Side-chain replacements in a minibinder against a Halobacteroidaceae nucleotidyltransferase domain

The target is a polymerase beta nucleotidyltransferase domain-containing protein from Halobacteroidaceae.

Target sequence: MELKADKLITPDEISIVVNRLLTAYHPNTKSIYLFGSYAWGNPNEDSDLDIMVVLKEAQQNPHKRVVKGYKALRGIMTPTDLIVYTEEEYKKLLKDEFSLCNHIVKEGKKLYEC

Starting minibinder: HLTAKQRIEKALELLGVPWIEVRIKKKEEGHLVILHNRRTGKTATLFFGNRVSLYYITFRFRFAIEQIQ

In silico complex, binder last:
């Protein structure tokens, strides 16, 4: 049986994602932002959850930091795209008016701040 | 059905930026992607999960390419 249904990611599912990431990076998380269609409006059933995590400091290579986050999301069905910056990278990118980081801070939604 | 690597390659092709070189390295949980602008010498590094969409990759690439102009 094939079901056709509009299924948007719910606030509870977003909260689960956020809590998984906070646990994984504890105590290094500075902030977490939502961006993409769930922050800017008009998500559809094919829309992924788009998350940016800002870490207080670099503890690993850049790609290992983001892999840690993806591992934390294993087993939950919420499709999530993840970006991870350190606070140092974040501050540098914020100076560039045209950066994605700048766009996310201006237009996105802050879900957590330590 | 395109793989994540194939979607990454297609995104760059669709953007029509032949001066941007890509290196794609498979990693645990996804792919590390390095874009190199041959004209400026600048690079950008991105990471995409295994289930990433073509739309999202293209979105991310537009910002990354602007950064390395």
């Amino acid at each position: 049986m094939e079901l056709k249904a509009d299924k948007l990611i719910t606030p509870d599912e977003i909260s689960i994602v956020v809590n998984r990431l906070l646990t994984a990076y504890h105590p290094n998380t500075k902030s977490i932002y939502l961006f993409g269609s769930y922050a800017w409006g008009n998500p559809n059933e094919d829309s992924d959850l788009d998350i940016m995590v800002v870490l207080k400091e670099a503890q690993q290579n850049p790609h290992k930091r983001v892999v840690k986050g993806y591992k934390a999301l294993r087993g939950i069905m919420t499709p999530t795209d993840l970006i991870v910056y350190t606070e140092e990278e974040y501050k540098k990118l914020l100076k560039d008016e045209f950066s994605l980081c700048n766009h996310i801070v201006k237009e996105g939604k802050k879900l957590y701040e330590c | 059905h395109l793989t994540a690597k194939q979607r990454i390659e297609k995104a760059l092709e669709l953007l029509g930026v032949p001066w941007i070189e890509v290196r794609i390295k498979k990693k645990e949980e996804g792919h590390l992607v390095i874009l190199h602008n041959r004209r400026t010498g600048k690079t950008a590094t991105l990471f995409f999960g295994n289930r990433v969409s073509l739309y999202y990759i293209t979105f991310r690439f537009r910002f990354a390419i602007e950064q390395i102009q």

All structures and binding changes here are computed rather than measured, and reflect how a model judges each variant's predicted interface.

Mutant 1. Serine goes in place of Phe59, whose ring reaches from the binder's second helix to the target's Trp40 and Leu100. What this does, basically, is cut predicted binding sharply. The model cannot place the mutant reliably, so there are no new contacts to read. A small polar side chain is probably a poor partner for those hydrophobic residues. The starting design remains the incumbent, meaning the best so far.

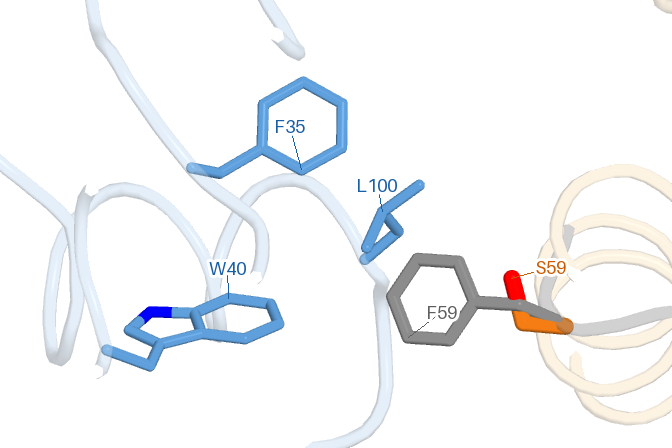
Serine (orange) in place of binder Phe59 (gray), overlaid on the incumbent's pose, with target Phe35, Trp40 and Leu100 in blue. Only one of the repeated predictions is pictured each time, with dashes for its possible hydrogen bonds; the text goes by what most predictions agree on, which may be fewer bonds.

Mutant 2. Tyrosine goes in place of Phe47, on the binder's third strand, where the ring lies against target Val66, Val67 and Tyr70. The predicted outcome for engagement of the target is a loss. Tyrosine keeps those partners and also reaches the target's His63, but its hydroxyl may be costly to accommodate on this largely nonpolar helix face.

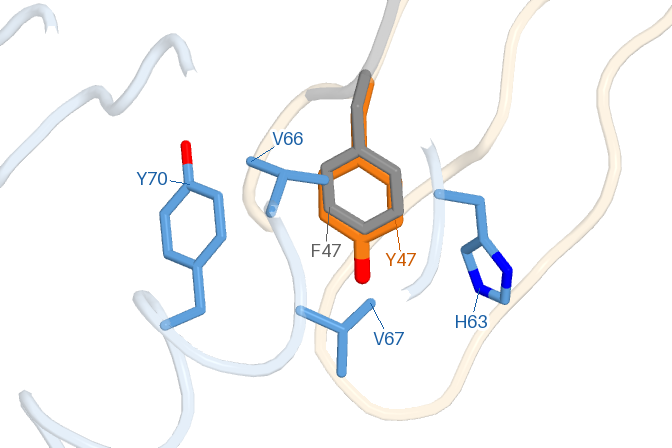
Tyrosine in place of binder Phe47, with target His63, Val66, Val67 and Tyr70.

Mutant 3. Aspartate goes in place of Glu29, a binder loop residue that rests on target Val67, Tyr70 and Lys71 and forms a salt bridge with Arg74. Our model suggests that this severely hinders recognition of the target, and no dependable binding mode emerges. Aspartate keeps the charge but is a methylene shorter, so the likely problem is reach.

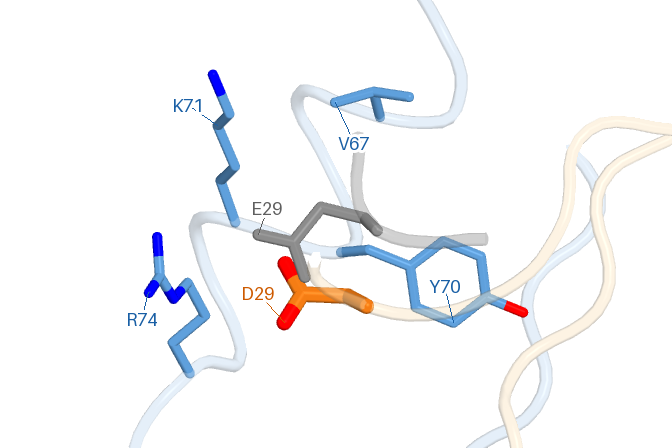
Aspartate in place of binder Glu29, with target Val67, Tyr70, Lys71 and Arg74.

Mutant 4. Glycine in place of binder Phe59 removes the side chain that meets target Trp40 and Leu100. The effect, basically, is a steep drop in predicted binding, with the binder's position left uncertain. Glycine offers nothing to cover the hydrophobic patch and also tends to destabilize helices, and either could contribute.

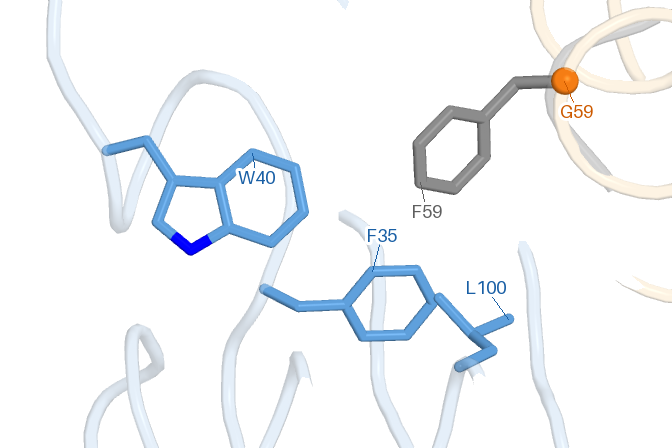
Glycine in place of binder Phe59, overlaid on the incumbent's pose, with target Phe35, Trp40 and Leu100.

Mutant 5. Arginine goes in place of Glu28, a binder loop residue that leans on target Lys71 and makes salt bridges to both Lys71 and Arg74. For modelled engagement of the target, the outcome is a large loss, and the complex is too uncertain to interpret. Reversing the charge would remove the salt bridges and presumably add repulsion from those basic residues.

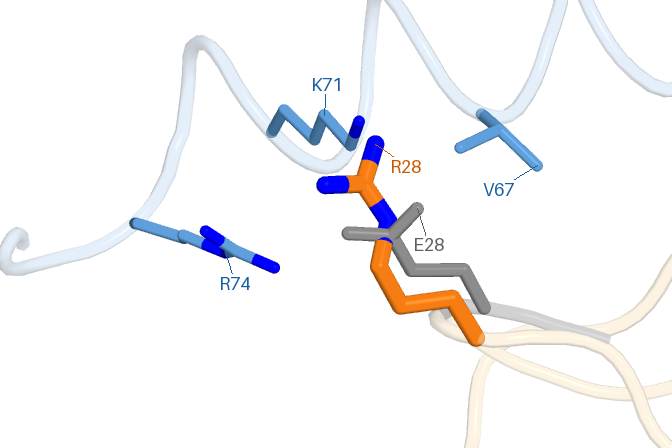
Arginine in place of binder Glu28, overlaid on the incumbent's pose, with target Val67, Lys71 and Arg74.

Mutant 6. Valine goes in place of Glu66, which sits in the binder's second helix and has no consistent contact with the target. Our model suggests that this enhances recognition. The valine just grazes target Phe98. A nonpolar group may suit that aromatic neighbor better than a carboxylate, although so light a touch is a thin explanation. This mutant becomes the incumbent, and binder Val66 is carried forward.

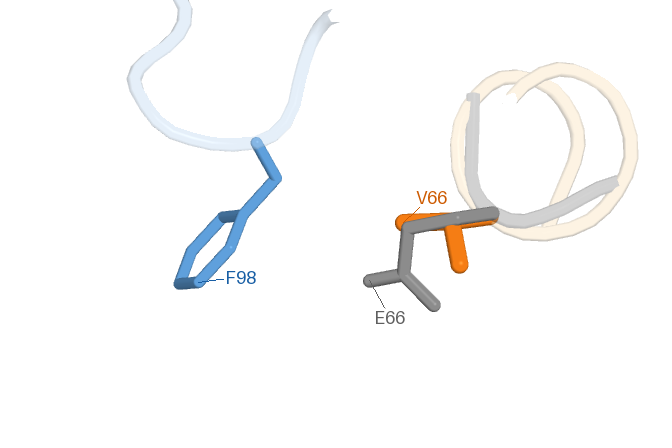
Valine in place of binder Glu66, with target Phe98.

Mutant 7. Methionine goes in place of binder Phe59, which in the new incumbent contacts target Phe35, Trp40 and Leu100. What this does, basically, is leave predicted binding about where it was. Methionine retains only the Leu100 contact, which suggests that hydrophobic bulk matters more here than an aromatic ring. The incumbent keeps its phenylalanine.

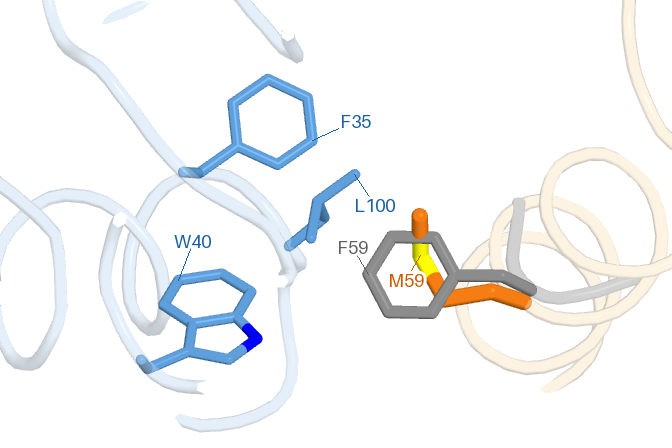
Methionine in place of binder Phe59, with target Phe35, Trp40 and Leu100.

Mutant 8. Glycine goes in place of binder Glu29, which still lies across target Val67, Tyr70 and Lys71 and pairs with Arg74. The computed outcome for engagement is a heavy loss, and the model settles on no clear arrangement. Taken with the aspartate result, this implies that the position needs an acid long enough to cover the helix surface and reach the arginine.

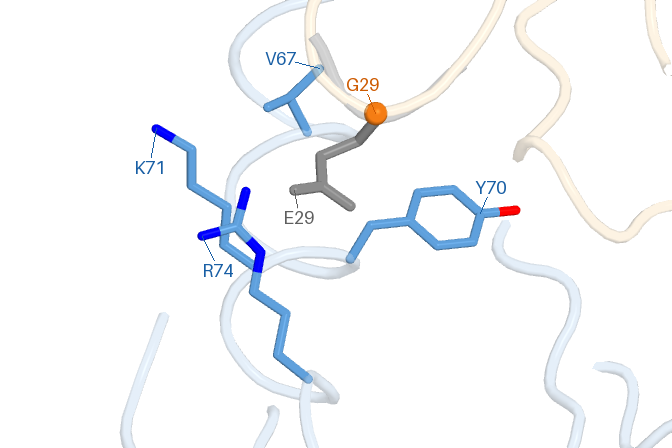
Glycine in place of binder Glu29, overlaid on the incumbent's pose, with target Val67, Tyr70, Lys71 and Arg74.

Mutant 9. Tyrosine in place of binder Phe47 comes up again on the current incumbent, where the phenylalanine touches target His63, Val66, Val67 and Tyr70. Our model suggests that it hinders recognition here too. The tyrosine loses His63, while binder Arg51 picks up a contact with target Pro79. Since tyrosine fares worse both with and without the His63 contact, the hydroxyl itself is the likelier cause.

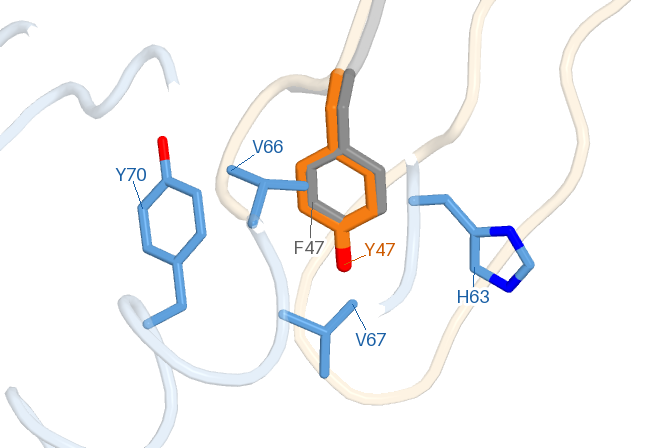
Tyrosine in place of binder Phe47, with target His63, Val66, Val67 and Tyr70.

Mutant 10. Histidine goes in place of Val52, a binder loop residue that only brushes target Asp81. Basically, this reduces predicted binding by a wide margin, and no trustworthy complex results. Losing such a faint contact hardly explains it. The larger, more polar ring may not fit the available space, or it may distort the loop.

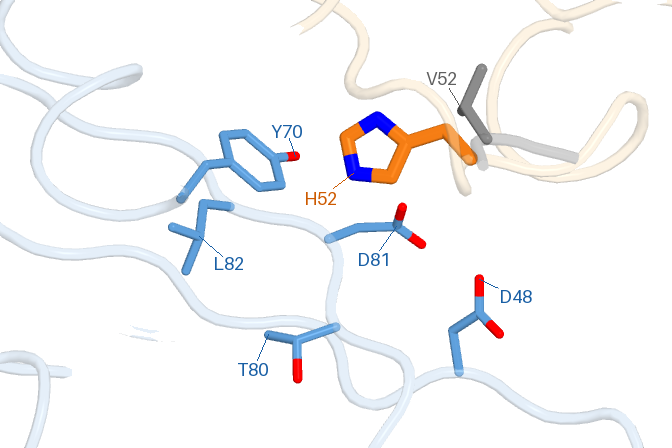
Histidine in place of binder Val52, overlaid on the incumbent's pose, with target Asp48, Tyr70, Thr80, Asp81 and Leu82.

Mutant 11. Valine goes in place of Phe63, which extends from the binder's second helix onto target Ser99, Leu100 and His103. The expected outcome for engagement is a large loss, with no reliable placement of the binder. Valine is still hydrophobic, but it is probably too short to cover the surface that the ring spans.

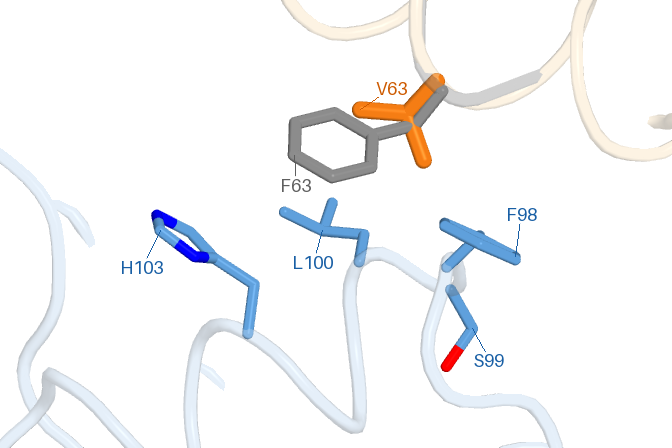
Valine in place of binder Phe63, overlaid on the incumbent's pose, with target Phe98, Ser99, Leu100 and His103.

Mutant 12. Arginine in place of binder Glu28 is repeated on the current incumbent, where the glutamate still pairs with target Lys71 and Arg74. Our model suggests that recognition again suffers badly, and the docking is unresolved. The binder's Val66 evidently cannot offset what looks like a charge mismatch.

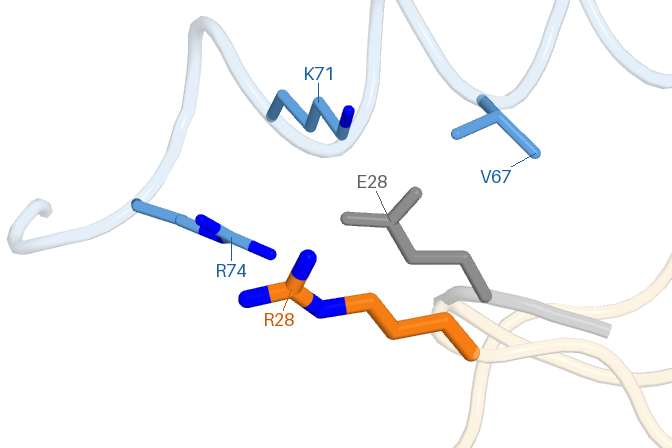
Arginine in place of binder Glu28, overlaid on the incumbent's pose, with target Val67, Lys71 and Arg74.

Mutant 13. Lysine in place of binder Phe63 puts a long, flexible chain where the ring meets target Ser99, Leu100 and His103. What it does is greatly weaken predicted binding, leaving no contacts that can be trusted. Length alone seems insufficient, as lysine lacks a flat face and would bring a charge close to the leucine.

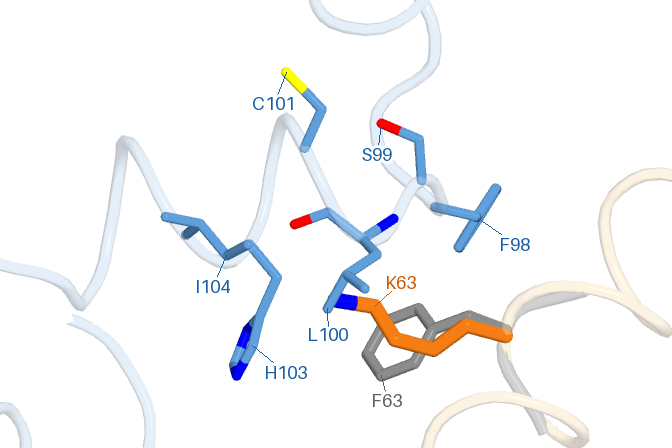
Lysine in place of binder Phe63, overlaid on the incumbent's pose, with target residues including Phe98, Ser99, Leu100 and His103.

Mutant 14. Tyrosine in place of binder Glu28 exchanges the acidic partner of target Lys71 and Arg74 for a neutral aromatic. The outcome for predicted engagement is a major loss, and the model finds no convincing fit. Because a neutral residue also does poorly, repulsion is unlikely to be the whole story for arginine. The salt bridges themselves appear to matter.

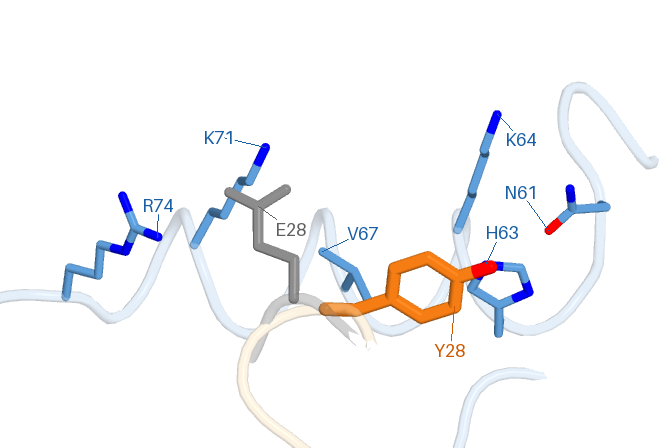
Tyrosine in place of binder Glu28, overlaid on the incumbent's pose, with target residues including His63, Val67, Lys71 and Arg74.

Mutant 15. Threonine goes in place of Ile34, on the binder's second strand, which makes no lasting contact with the target. Our model suggests that this improves recognition. Threonine makes no lasting contact either, but binder Leu32 now rests on target His63, as it does in the starting design. The effect is presumably indirect, perhaps a small shift in the strand, and the contacts do not settle it. This mutant becomes the incumbent, carrying binder Thr34 and Val66.

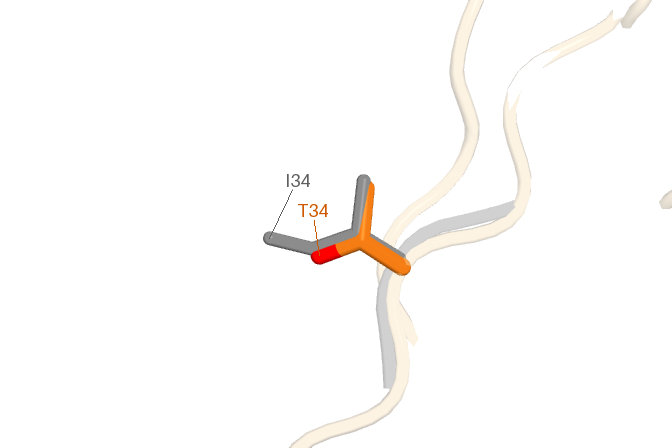
Threonine in place of binder Ile34, with no target residue near enough to be drawn.

Mutant 16. Alanine goes in place of Tyr56, in the binder's second helix, where the ring lies against target Phe35, Asp50 and Asp81. What this does, basically, is give predicted binding a large boost. Alanine touches only Asp81, but contacts appear elsewhere. Binder Glu28 meets target Val67, the backbone of binder Gly49 hydrogen bonds to target Tyr70, and binder Arg51 hydrogen bonds to the backbone of target Ile76. A plausible reading is that the bulky tyrosine props the surfaces apart and alanine lets them settle together. Ala56 joins Thr34 and Val66 in the new incumbent.

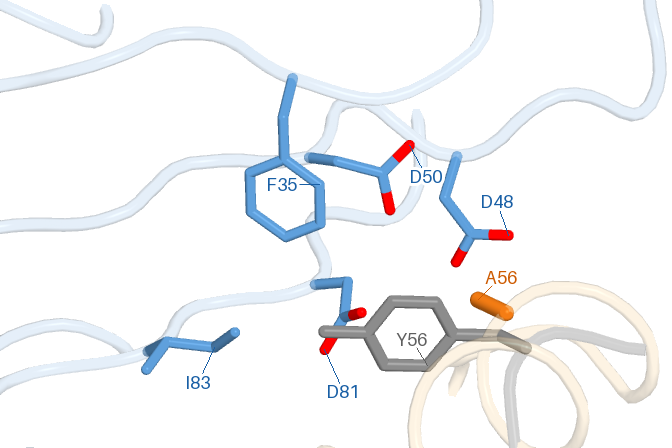
Alanine in place of binder Tyr56, with target Phe35, Asp48, Asp50, Asp81 and Ile83.

Mutant 17. Isoleucine goes in place of binder Phe63, which still covers target Ser99, Leu100 and His103. The modelled outcome for engagement is a large loss. Isoleucine holds on to Leu100 but gives up the serine and histidine. As with valine, a branched aliphatic group seems unable to stand in for a broad ring.

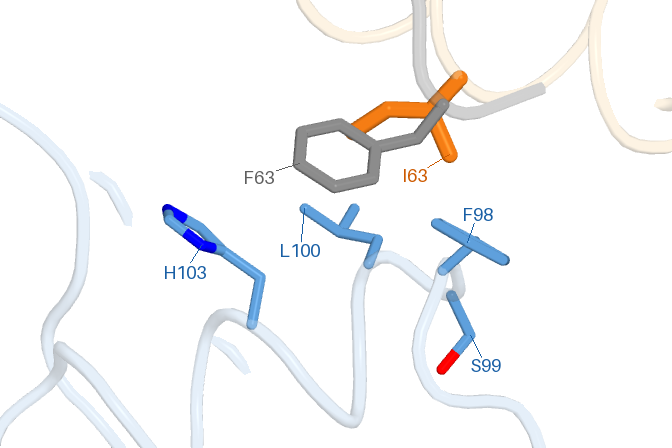
Isoleucine in place of binder Phe63, with target Phe98, Ser99, Leu100 and His103.

Mutant 18. Glutamine in place of binder Phe63 offers a neutral amide to the ring's partners, target Ser99, Leu100 and His103. Our model suggests that this strongly hinders recognition. Of those contacts only Leu100 remains, and binder Arg60 also stops packing against target Asp81. The ring may therefore help seat the neighboring part of its helix.

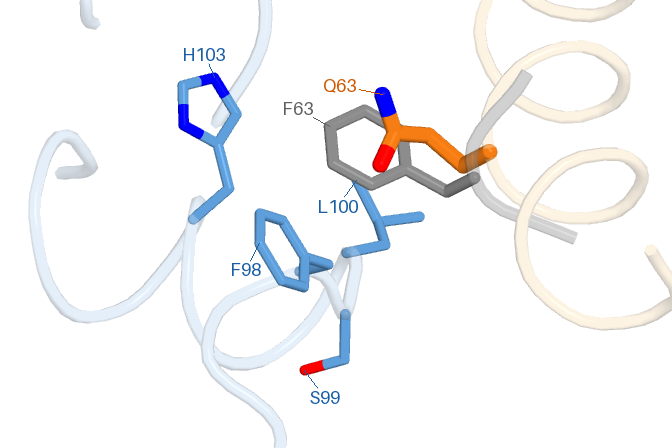
Glutamine in place of binder Phe63, with target Phe98, Ser99, Leu100 and His103.

Mutant 19. Tryptophan in place of binder Phe63 enlarges the ring that sits on target Ser99, Leu100 and His103. Basically, this leaves predicted binding about as it was. Tryptophan keeps those partners and adds target Phe98, whose backbone also gains a hydrogen bond from binder Gln67. An aromatic face seems to be what counts, and the extra contacts bring no clear benefit, so the incumbent keeps Phe63.

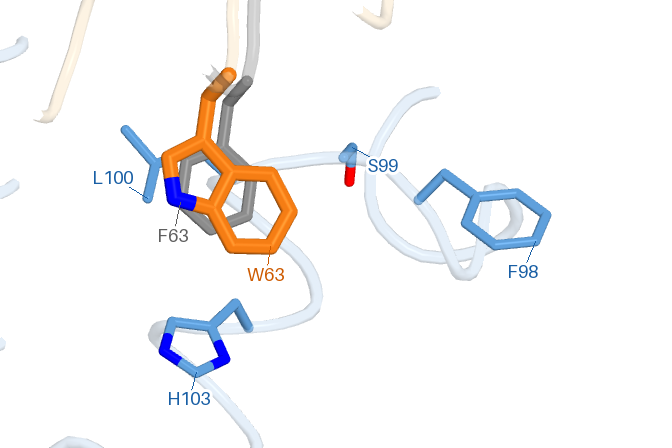
Tryptophan in place of binder Phe63, with target Phe98, Ser99, Leu100 and His103.

The best design overall is mutant 16, with threonine in place of Ile34, alanine in place of Tyr56 and valine in place of Glu66. It is predicted to engage the target far better than the starting design, and the model is confident in its interface.

Final minibinder: HLTAKQRIEKALELLGVPWIEVRIKKKEEGHLVTLHNRRTGKTATLFFGNRVSLYAITFRFRFAIVQIQ

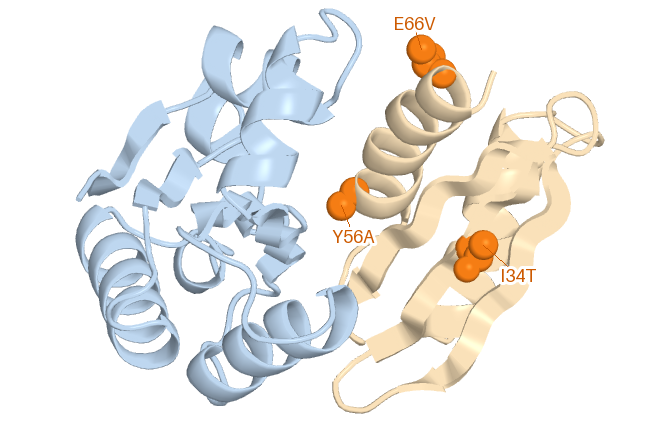
The final complex, with the target in pale blue, the binder in pale orange, and binder Thr34, Ala56 and Val66 as orange spheres.

Along the target surface running from His63 to Arg74, the predictions favor acids next to a nonpolar ring. Binder Glu28 pairs with target Lys71 and Arg74, binder Glu29 also reaches Arg74, and binder Phe47 covers the adjacent helix face. Avoid arginine or tyrosine at binder position 28, a shorter side chain at 29, and an added hydroxyl at 47.

Around target Leu100, the predictions favor large hydrophobic side chains on the binder's second helix. Position 59 accepts phenylalanine or methionine, while serine and glycine do badly. Position 63 is stricter, and only phenylalanine and tryptophan hold up among the residues tried. At the edge of this patch, valine is preferred to glutamate at binder position 66.

Near target Asp81, the predictions favor compact side chains at two binder positions, with alanine over tyrosine at 56 and valine over histidine at 52. In the final model, polar contacts surround them: binder Arg60 forms a salt bridge with Asp81, and binder Gly49, Arg51 and Ser53 hydrogen bond to the target, though none of these is tested by replacement. Away from direct contact, threonine is favored over isoleucine at binder position 34, for reasons that remain unclear.